Mutating a nanobody against a secretion system sorting domain

The starting design was a nanobody (VHH) of 120 residues, modelled against the strands and adjoining loops of a secretion system C-terminal sorting domain-containing protein from the Bacteroidota/Chlorobiota group. All structures and binding outcomes here were computed, and none was measured.

Target sequence: MTAEIAMEEAYRLRAYPNPVQQRATVELAVKERQEGQGRLYDVLGRRVATLHSGPLPAQELRRLRLDASATGLVSGTYFLRVTGEDFVATEQMTVVR

Starting binder sequence: QVQLQESGGGLVQAGGSLRLSCAASGSISFINHAGWYRQAPGKQRELLASIFFDGSANYADSVKDRFTISRDNAKNTVYLQINSLKPEDTAVYYCNSEVLLRGGRLGDYWGQGTQVTVSS

Here is the predicted structure of the unmutated complex.
């Protein structure tokens, strides 16, 4: 799901709800079209999910889903990181199960 | 193509130290994330430490006081300093890296492993 937006910042990244029980929405947008990867890591840095891999169109707000059960997440702290061509963004997430 | 080259392993007396290195080569922009793992015979591979591009480091409780992960972004190299070594640290140590390629995609790579043997 996407929507066009006007933005001055290079990127936007949000995840909600936080804490998450079953599902979270991850909002992602970039100012300039670029390749990007969105991945979730546990507190030790193990990669536990990939939410996005591929192009990110300019100034389109993308809403991605994170399902804790389908991903196999247990209660704990996780880091959502998005890597673009010139930036890395991080959002801390707490899973309560 | 991207290659990870591990080095710095060997035989060391208990109480000693080693510095492991993991150098990434190829058409890369930067190392996005890296981790050091180890696997002893008959045991599962375990994550010891990880480090992100911004320098944020995380450690397993079992090694937190003795191991330090670091990185040199100019050399595309990640290090693991392993101090106060014990015989139970004997294992093959592996580097795993997420590397941003010059085409803008992340690739995931493992090194071949380097043996660390700690004598009592």
């Amino acid at each position: 799901m996407t929507a066009e937006i006007a933005m001055e910042e290079a990127y936007r990244l949000r995840a909600y709800p936080n804490p998450v029980q079953q599902r979270a929405t991850v909002e992602l947008a970039v100012k300039e079209r670029q390749e990007g990867q969105g991945r979730l890591y546990d507190v030790l840095g193990r990669r536990v999910a990939t939410l996005h891999s591929g192009p990110l169109p300019a100034q389109e707000l993308r809403r991605l889903r994170l399902d804790a059960s389908a991903t196999g997440l247990v209660s704990g702290t996780y880091f959502l990181r998005v890597t673009g061509e010139d930036f890395v963004a991080t959002e801390q997430m707490t899973v309560v199960r | 193509q991207v290659q990870l080259q591990e080095s710095g392993g060997g035989l060391v007396q208990a109480g000693g130290s080693l510095r492991l290195s993991c150098a990434a080569s190829g058409s890369i922009s930067f190392i996005n994330h890296a981790g050091w793992y180890r696997q002893a015979p008959g045991k599962q591979r375990e994550l010891l430490a990880s480090i992100f591009f911004d320098g944020s480091a995380n450690y397993a409780d079992s090694v937190k006081d003795r191991f330090t992960i670091s990185r040199d972004n100019a050399k595309n190299t990640v290090y693991l300093q392993i101090n106060s070594l014990k015989p139970e640290d004997t294992a093959v140590y592996y580097c795993n890296s997420e590397v941003l390629l010059r085409g803008g995609r992340l690739g995931d790579y493992w090194g071949q492993g380097t043996q660390v043997t700690v004598s009592s």

Numbering ran sequentially along each chain, following no antibody scheme. In the binder's CDR3, Glu98 and Asp108 formed salt bridges with target Arg39 and Arg47. Its CDR1 leaned on target Tyr41, Gly45 and Thr83. In CDR2, Phe52 lay against target Tyr41 and Arg81, Asp54 paired with that arginine, and Ser50 and Asn58 joined framework Leu47 around target Leu44. This design served as the first running best.

The first design combined Asn32His and Phe52Tyr. Binder Asn32 had hydrogen-bonded to target Thr83, and Phe52 had rested on target Tyr41 and Arg81. The sequence containing both mutations was predicted to bind the target far more loosely, and it was set aside. No reliable pose emerged. Either larger side chain may have crowded its site, but their effects could not be separated.

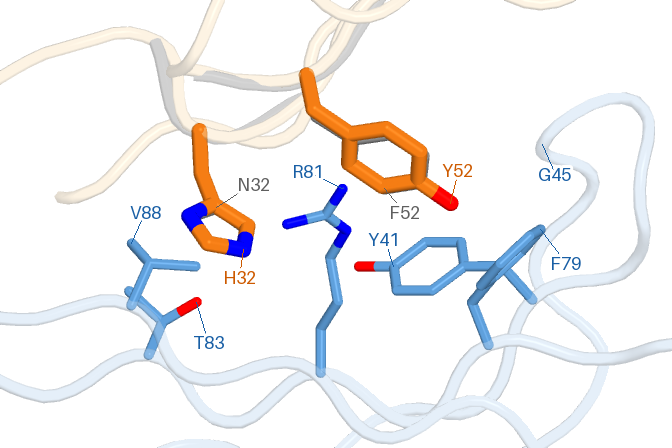
Asn32His and Phe52Tyr laid onto the earlier pose near target Tyr41, Arg81 and Thr83, with old side chains gray, new ones orange and target residues blue. In every panel, a dashed line is a polar contact in that particular model; the text follows the consensus of the predictions, so the two can differ.

The second design made Asp108Glu alone, lengthening an acid that had bridged target Arg39 and Arg47. Carrying it, the binder was impaired in predicted binding relative to the running best, so Asp108 stayed. The new contacts were uncertain. Since the charge was conserved, the extra methylene probably placed the carboxylate less well.

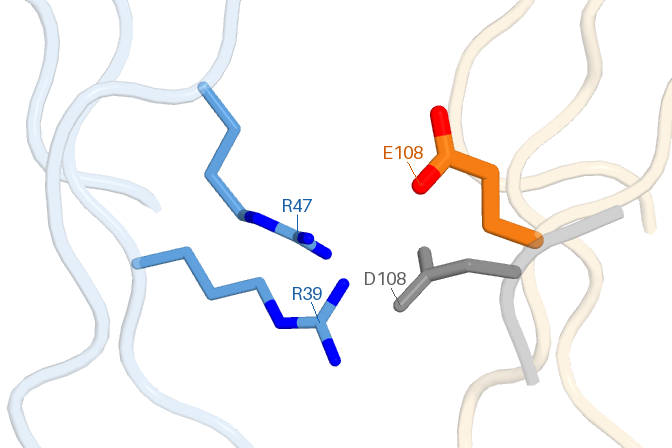
Asp108Glu beside target Arg39 and Arg47.

Next came His33Ile, Glu98Asp and Leu106Glu. Binder His33 had touched target Tyr41 and hydrogen-bonded to the target backbone at Gly45. Glu98 had added a hydrogen bond with that tyrosine to its salt bridges, and Leu106 had covered target Gln37, Arg39 and Thr83. With these mutations, the modelled binder appeared to bind far less tightly, and none was kept. It could not be placed with confidence. A lost hydrogen bond donor, a shorter acid or a charge at a packing site could each have contributed.

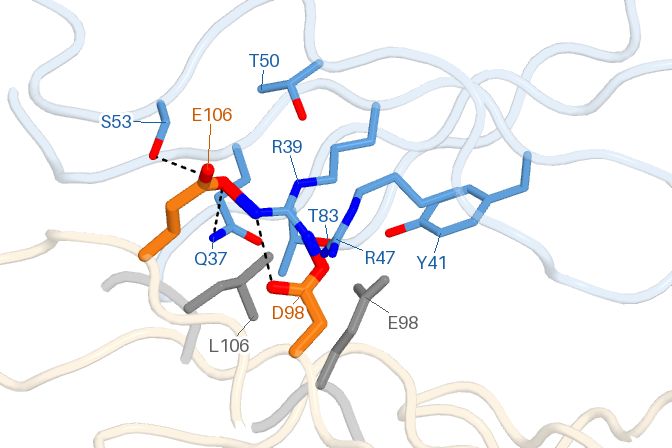
Leu106Glu and Glu98Asp among target Gln37, Arg39, Tyr41, Arg47 and Thr83.

The fourth design carried Glu98Gly, Gly104Asp and Asp108Asn. The two original acids had faced target Arg39 and Arg47, while binder Gly104 had grazed target Glu35 and Glu85. The variant's computed grip loosened greatly, and the start remained the running best. The pose was unresolved, but the arginines had presumably lost their charge partners, and the new aspartate may have repelled the target's glutamates.

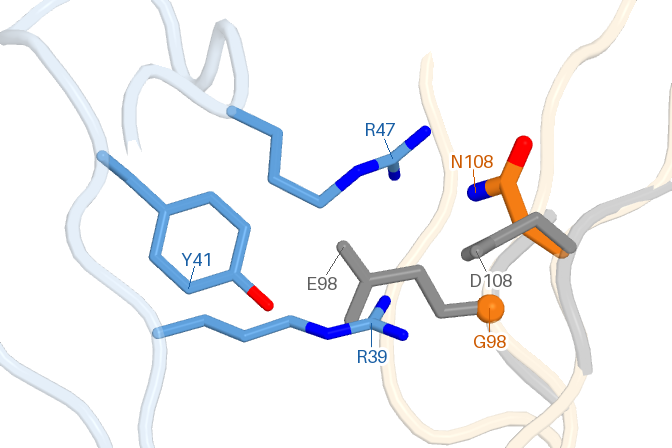
Glu98Gly and Asp108Asn laid onto the earlier pose, with target Arg39, Tyr41 and Arg47.

The Phe30Arg, Asn32Asp and His33Arg variant was built from the running best. Binder Phe30 and Asn32 had both met target Thr83, and His33 had met target Tyr41 and Gly45. It was predicted to be the stronger binder and became the running best. Arg30 hydrogen-bonded to the backbone of target Gly84 and Glu85, Asp32 stayed against target Thr83 without the hydrogen bond, and Arg33 preserved the histidine's contacts. Arginine's long reach and hydrogen bond donors plausibly suited the target's acidic loop, although no mutation could be credited alone.

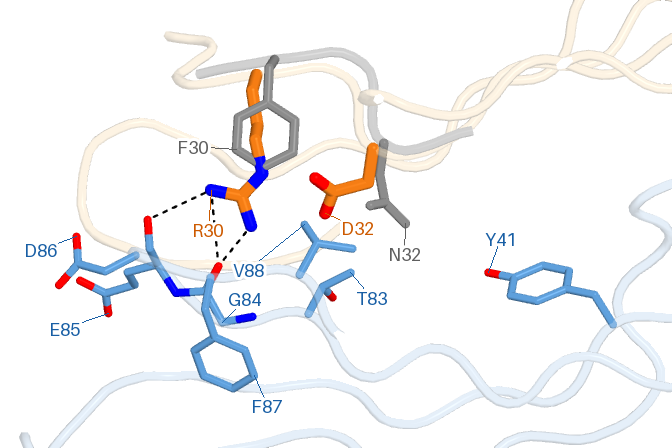
Phe30Arg and Asn32Asp near target Thr83, Gly84 and Glu85.

The sixth design introduced Ser50Tyr, Phe53Trp and Asp108Ala. Binder Ser50 had hydrogen-bonded to the backbone of target Leu44, Phe53 had no consistent partner, and Asp108 had paired with target Arg39 and Arg47. Against the running best, the predicted outcome was a large loss, and the design was dropped. No trustworthy pose was found. Alanine could not form salt bridges, and tyrosine may have been too bulky for the serine's place.

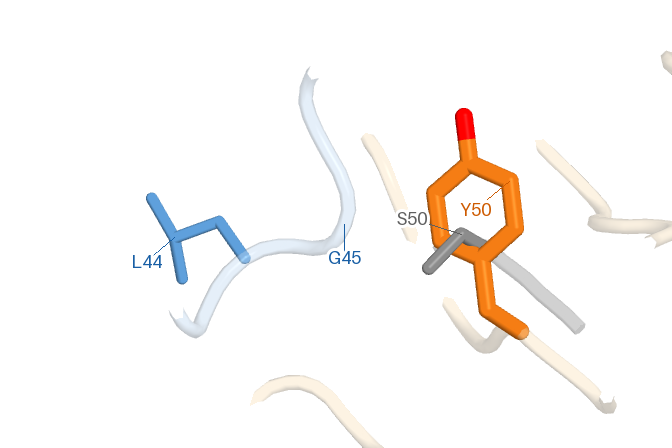
Ser50Tyr beside target Leu44 and Gly45.

Phe53Tyr, Glu98Gln and Asp108Glu followed, changing the unengaged binder Phe53 and both acids facing target Arg39 and Arg47. The sequence containing them bound far more loosely in the prediction and was discarded. Its placement was uncertain. Glutamine could still offer hydrogen bonds but lacked the charge, which may have compounded the cost already seen for Asp108Glu.

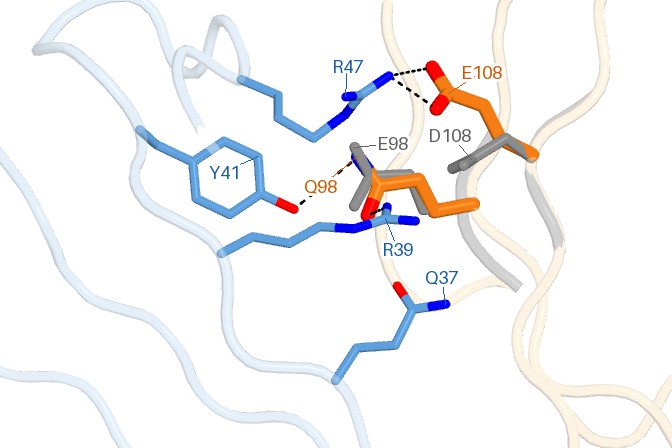
Glu98Gln and Asp108Glu with target Gln37, Arg39, Tyr41 and Arg47.

The eighth design, Asp108Gly, removed a side chain that had bridged target Arg39 and Arg47. Carrying this one mutation, the binder was severely impaired in computed binding, and the running best stood. The model settled on no dependable pose. Glycine may have made the loop more flexible, but together with Asp108Glu, the result suggested that both the charge and the length of aspartate mattered.

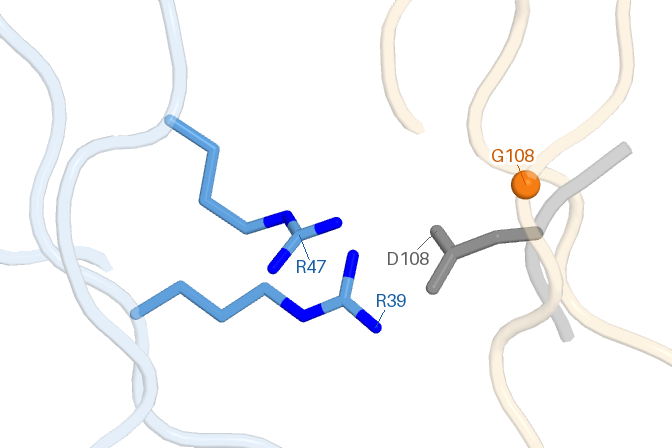
Asp108Gly opposite target Arg39 and Arg47.

The ninth design exchanged hydrophobic residues through Phe52Leu, Leu100Phe and Leu106Ile. Binder Phe52 had contacted target Tyr41, Gly45 and Arg81, Leu100 had met target Glu85, and Leu106 had lain on target Gly36 and Gln37. With these mutations, the binder appeared in the model to bind much less tightly, so they were abandoned. No clear pose was available to explain why. Shape may have mattered here, since all three positions had stayed nonpolar.

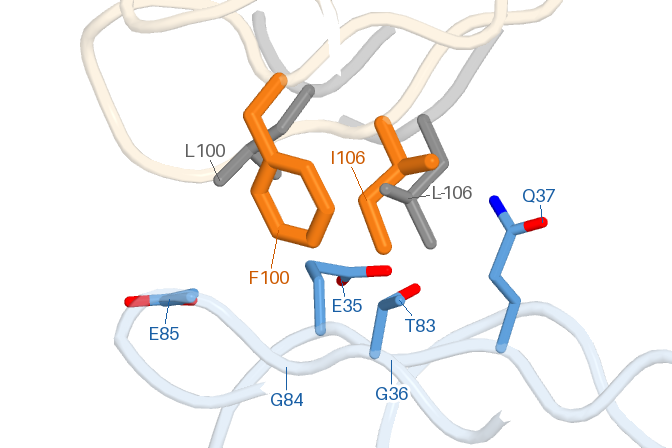
Leu106Ile and Leu100Phe near target Gly36, Gln37 and Glu85.

The tenth design contained Asp32Leu, Phe52Ile and Asp54Asn. Binder Asp32 had sat against target Thr83 and Phe52 against target Tyr41, Gly45 and Arg81, while Asp54 by then only brushed that arginine. The variant's predicted grip loosened sharply, and it was not carried forward. Its contacts could not be assigned. Losing a flat ring and negative charge near target Arg81 offered possible explanations.

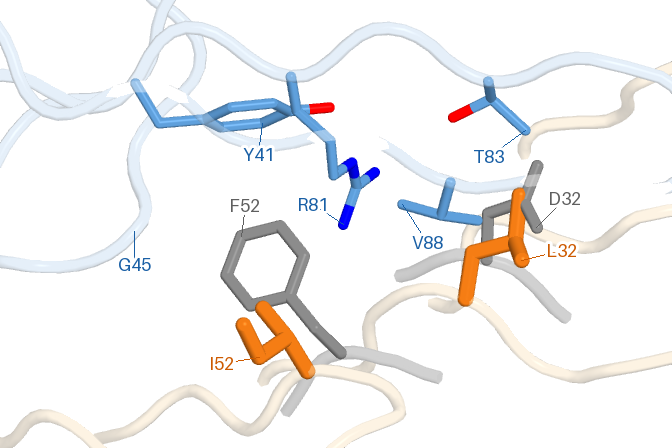
Phe52Ile and Asp32Leu with target Tyr41, Gly45, Arg81 and Thr83.

The Asn58Met variant was built from the running best, in which binder Asn58 touched target Leu44. It was computed to be the stronger binder and took over as the running best. Met58 touched the same leucine, and binder Leu106 picked up contact with target Arg39. The contacts alone explained little, but a nonpolar side chain probably suited the leucine better than a polar amide.

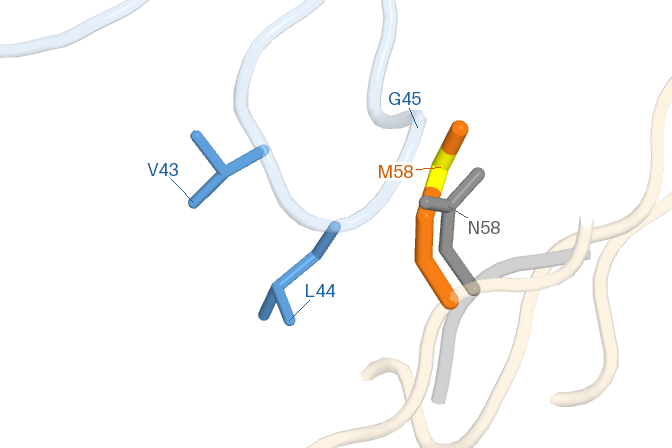
Asn58Met against target Val43, Leu44 and Gly45.

The twelfth design paired Asp54Glu with Gly104Lys. Binder Asp54 had by now no lasting target contact, and Gly104 had scarcely reached target Glu35. The predicted outcome was a large gain over the running best, and both mutations were kept. Glu54 formed a salt bridge with target Arg81, and Lys104 lay against target Glu35. Extra reach for the acid and a positive charge near a glutamate may both have helped. The gain came even though binder Arg30 approached the like-charged target Arg81 and Leu106 left target Gln37 and Arg39.

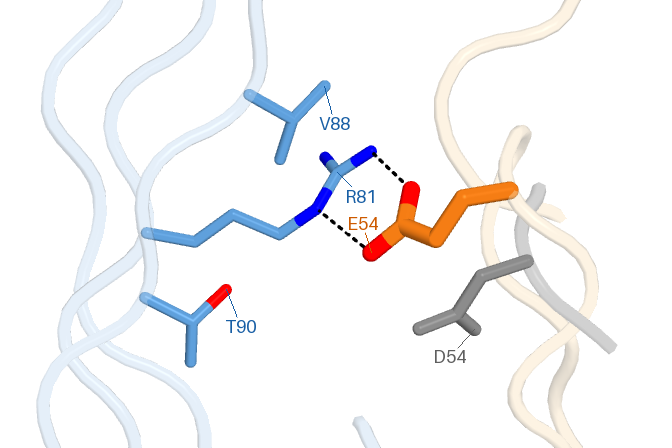
Asp54Glu with target Arg81, Val88 and Thr90.

Ser56Ile, Met58Leu and Arg105Tyr came next. Binder Ser56 had lacked a regular partner, Met58 had covered target Val43, Leu44 and Gly45, and Arg105 had sat close to target Arg39 and Arg47. The sequence containing these mutations was predicted to bind more tightly and became the running best. Ile56 only skimmed target Thr90, Leu58 nestled against target Val43, Leu44 and Phe79, and Tyr105 lay on target Gln37 and Arg39. Binder Arg30 left target Arg81 and hydrogen-bonded to the backbone of target Gly84 and Phe87. Reduced repulsion and better hydrophobic packing were plausible causes, though their shares were unknown.

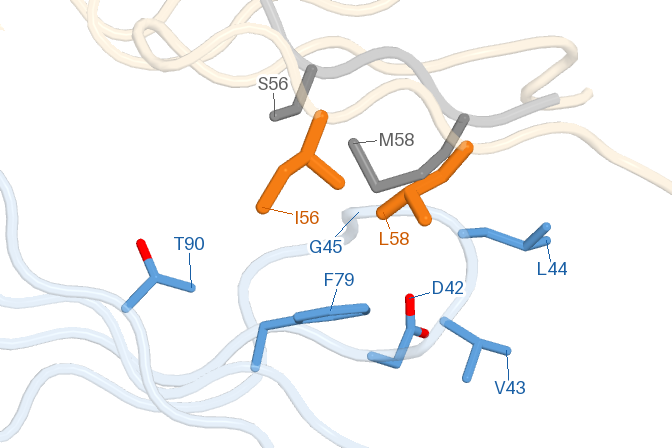
Met58Leu and Ser56Ile near target Val43, Leu44, Phe79 and Thr90.

The fourteenth design made Phe52Val and Phe53Trp. Binder Phe52 had fitted among target Tyr41, Gly45, Phe79 and Arg81, while Phe53 had lightly touched target Arg81 and Val88. The variant's modelled grip loosened greatly, and both phenylalanines stayed. Val52 made a backbone hydrogen bond to target Arg81 but lost the ring's packing, Trp53 met target Thr90, and binder Glu54 lost its hydrogen bond to that threonine. A larger ring next door apparently could not replace the one at position 52.

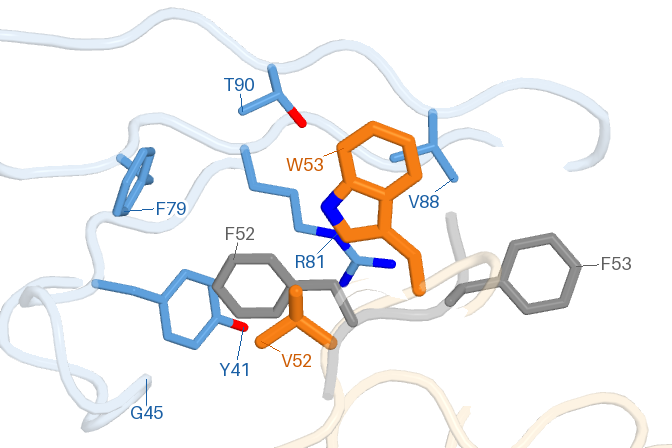
Phe52Val and Phe53Trp among target Tyr41, Phe79, Arg81 and Thr90.

The fifteenth design carried Ser50Gly, Phe52Trp and Arg102Phe. Binder Ser50 had hydrogen-bonded to the backbone of target Leu44, Phe52 had occupied the site just described, and Arg102 had rested on target Glu85. This variant was predicted to be a far weaker binder than the running best and was set aside. Gly50 hardly reached target Leu44, Trp52 kept target Tyr41, Phe79 and Arg81 but not Gly45, and Phe102 only grazed target Glu35 and Glu85. Binder Arg30 also lost its hydrogen bonds to the target backbone. Lost polar contacts may therefore have mattered as much as the larger ring.

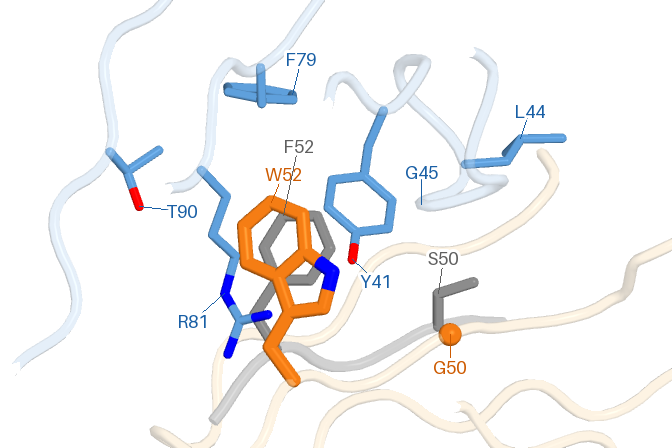
Phe52Trp and Ser50Gly with target Tyr41, Leu44, Gly45, Phe79 and Arg81.

The sixteenth design, Leu58Val, shortened a side chain that had touched target Val43, Leu44 and Phe79. Compared with the running best, the computed outcome was a loss, so Leu58 stayed. Val58 reached only target Leu44, and binder Phe52 also lost contact with target Phe79. Valine was probably too short to span this hydrophobic patch.

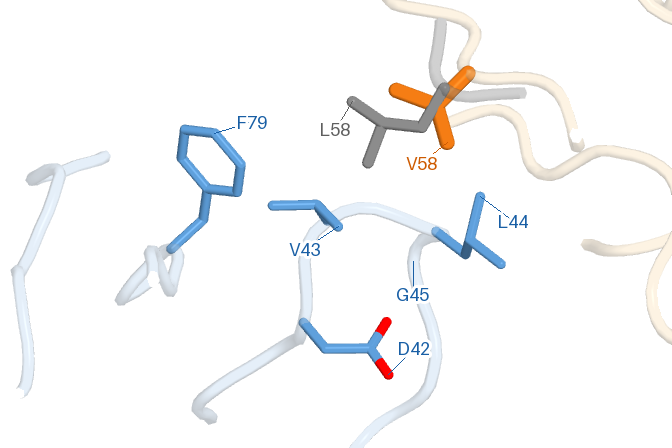
Leu58Val beside target Val43, Leu44 and Phe79.

The overall best was the thirteenth design, which had a confidently modelled interface and was predicted to bind far better than the start. It carried Phe30Arg, Asn32Asp, His33Arg, Asp54Glu, Ser56Ile, Asn58Leu, Gly104Lys and Arg105Tyr.

Final binder sequence: QVQLQESGGGLVQAGGSLRLSCAASGSISRIDRAGWYRQAPGKQRELLASIFFEGIALYADSVKDRFTISRDNAKNTVYLQINSLKPEDTAVYYCNSEVLLRGKYLGDYWGQGTQVTVSS

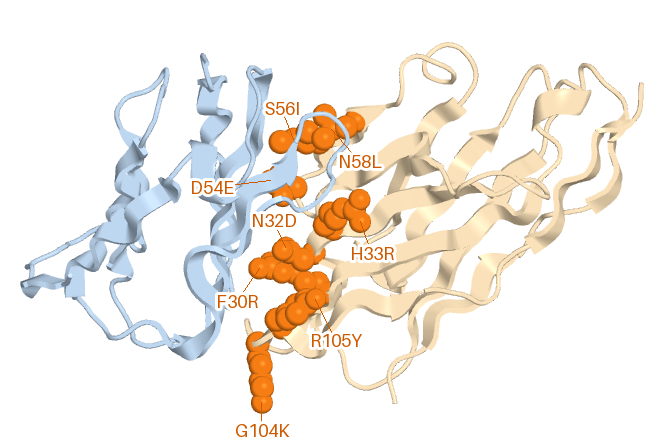
The whole final complex, with the target pale blue, the binder pale orange and side chains that differ from the start as orange spheres.

The predictions favored a binder that met the target's arginines with well-placed acids. In the final model, binder Glu98 paired with target Arg39 and Arg47, Asp108 with target Arg47, and Asp32 and Glu54 with target Arg81. They also favored a nonpolar side chain with enough reach at binder position 58, such as leucine or methionine, beside target Leu44. Only positions 108 and 58 were tested by single mutations. Less directly, the results supported the binder's Phe52 against target Tyr41 and Phe79, its Arg30, Arg33 and Ser50 as hydrogen bond donors to the target backbone, its Lys104 near target Glu35, and its uncharged Tyr105 beside target Arg39. The predictions argued against lengthening or removing Asp108 and against shortening Leu58. Every design that replaced Ser50, Phe52 or Glu98 was also predicted to fare far worse, although always in company with other mutations.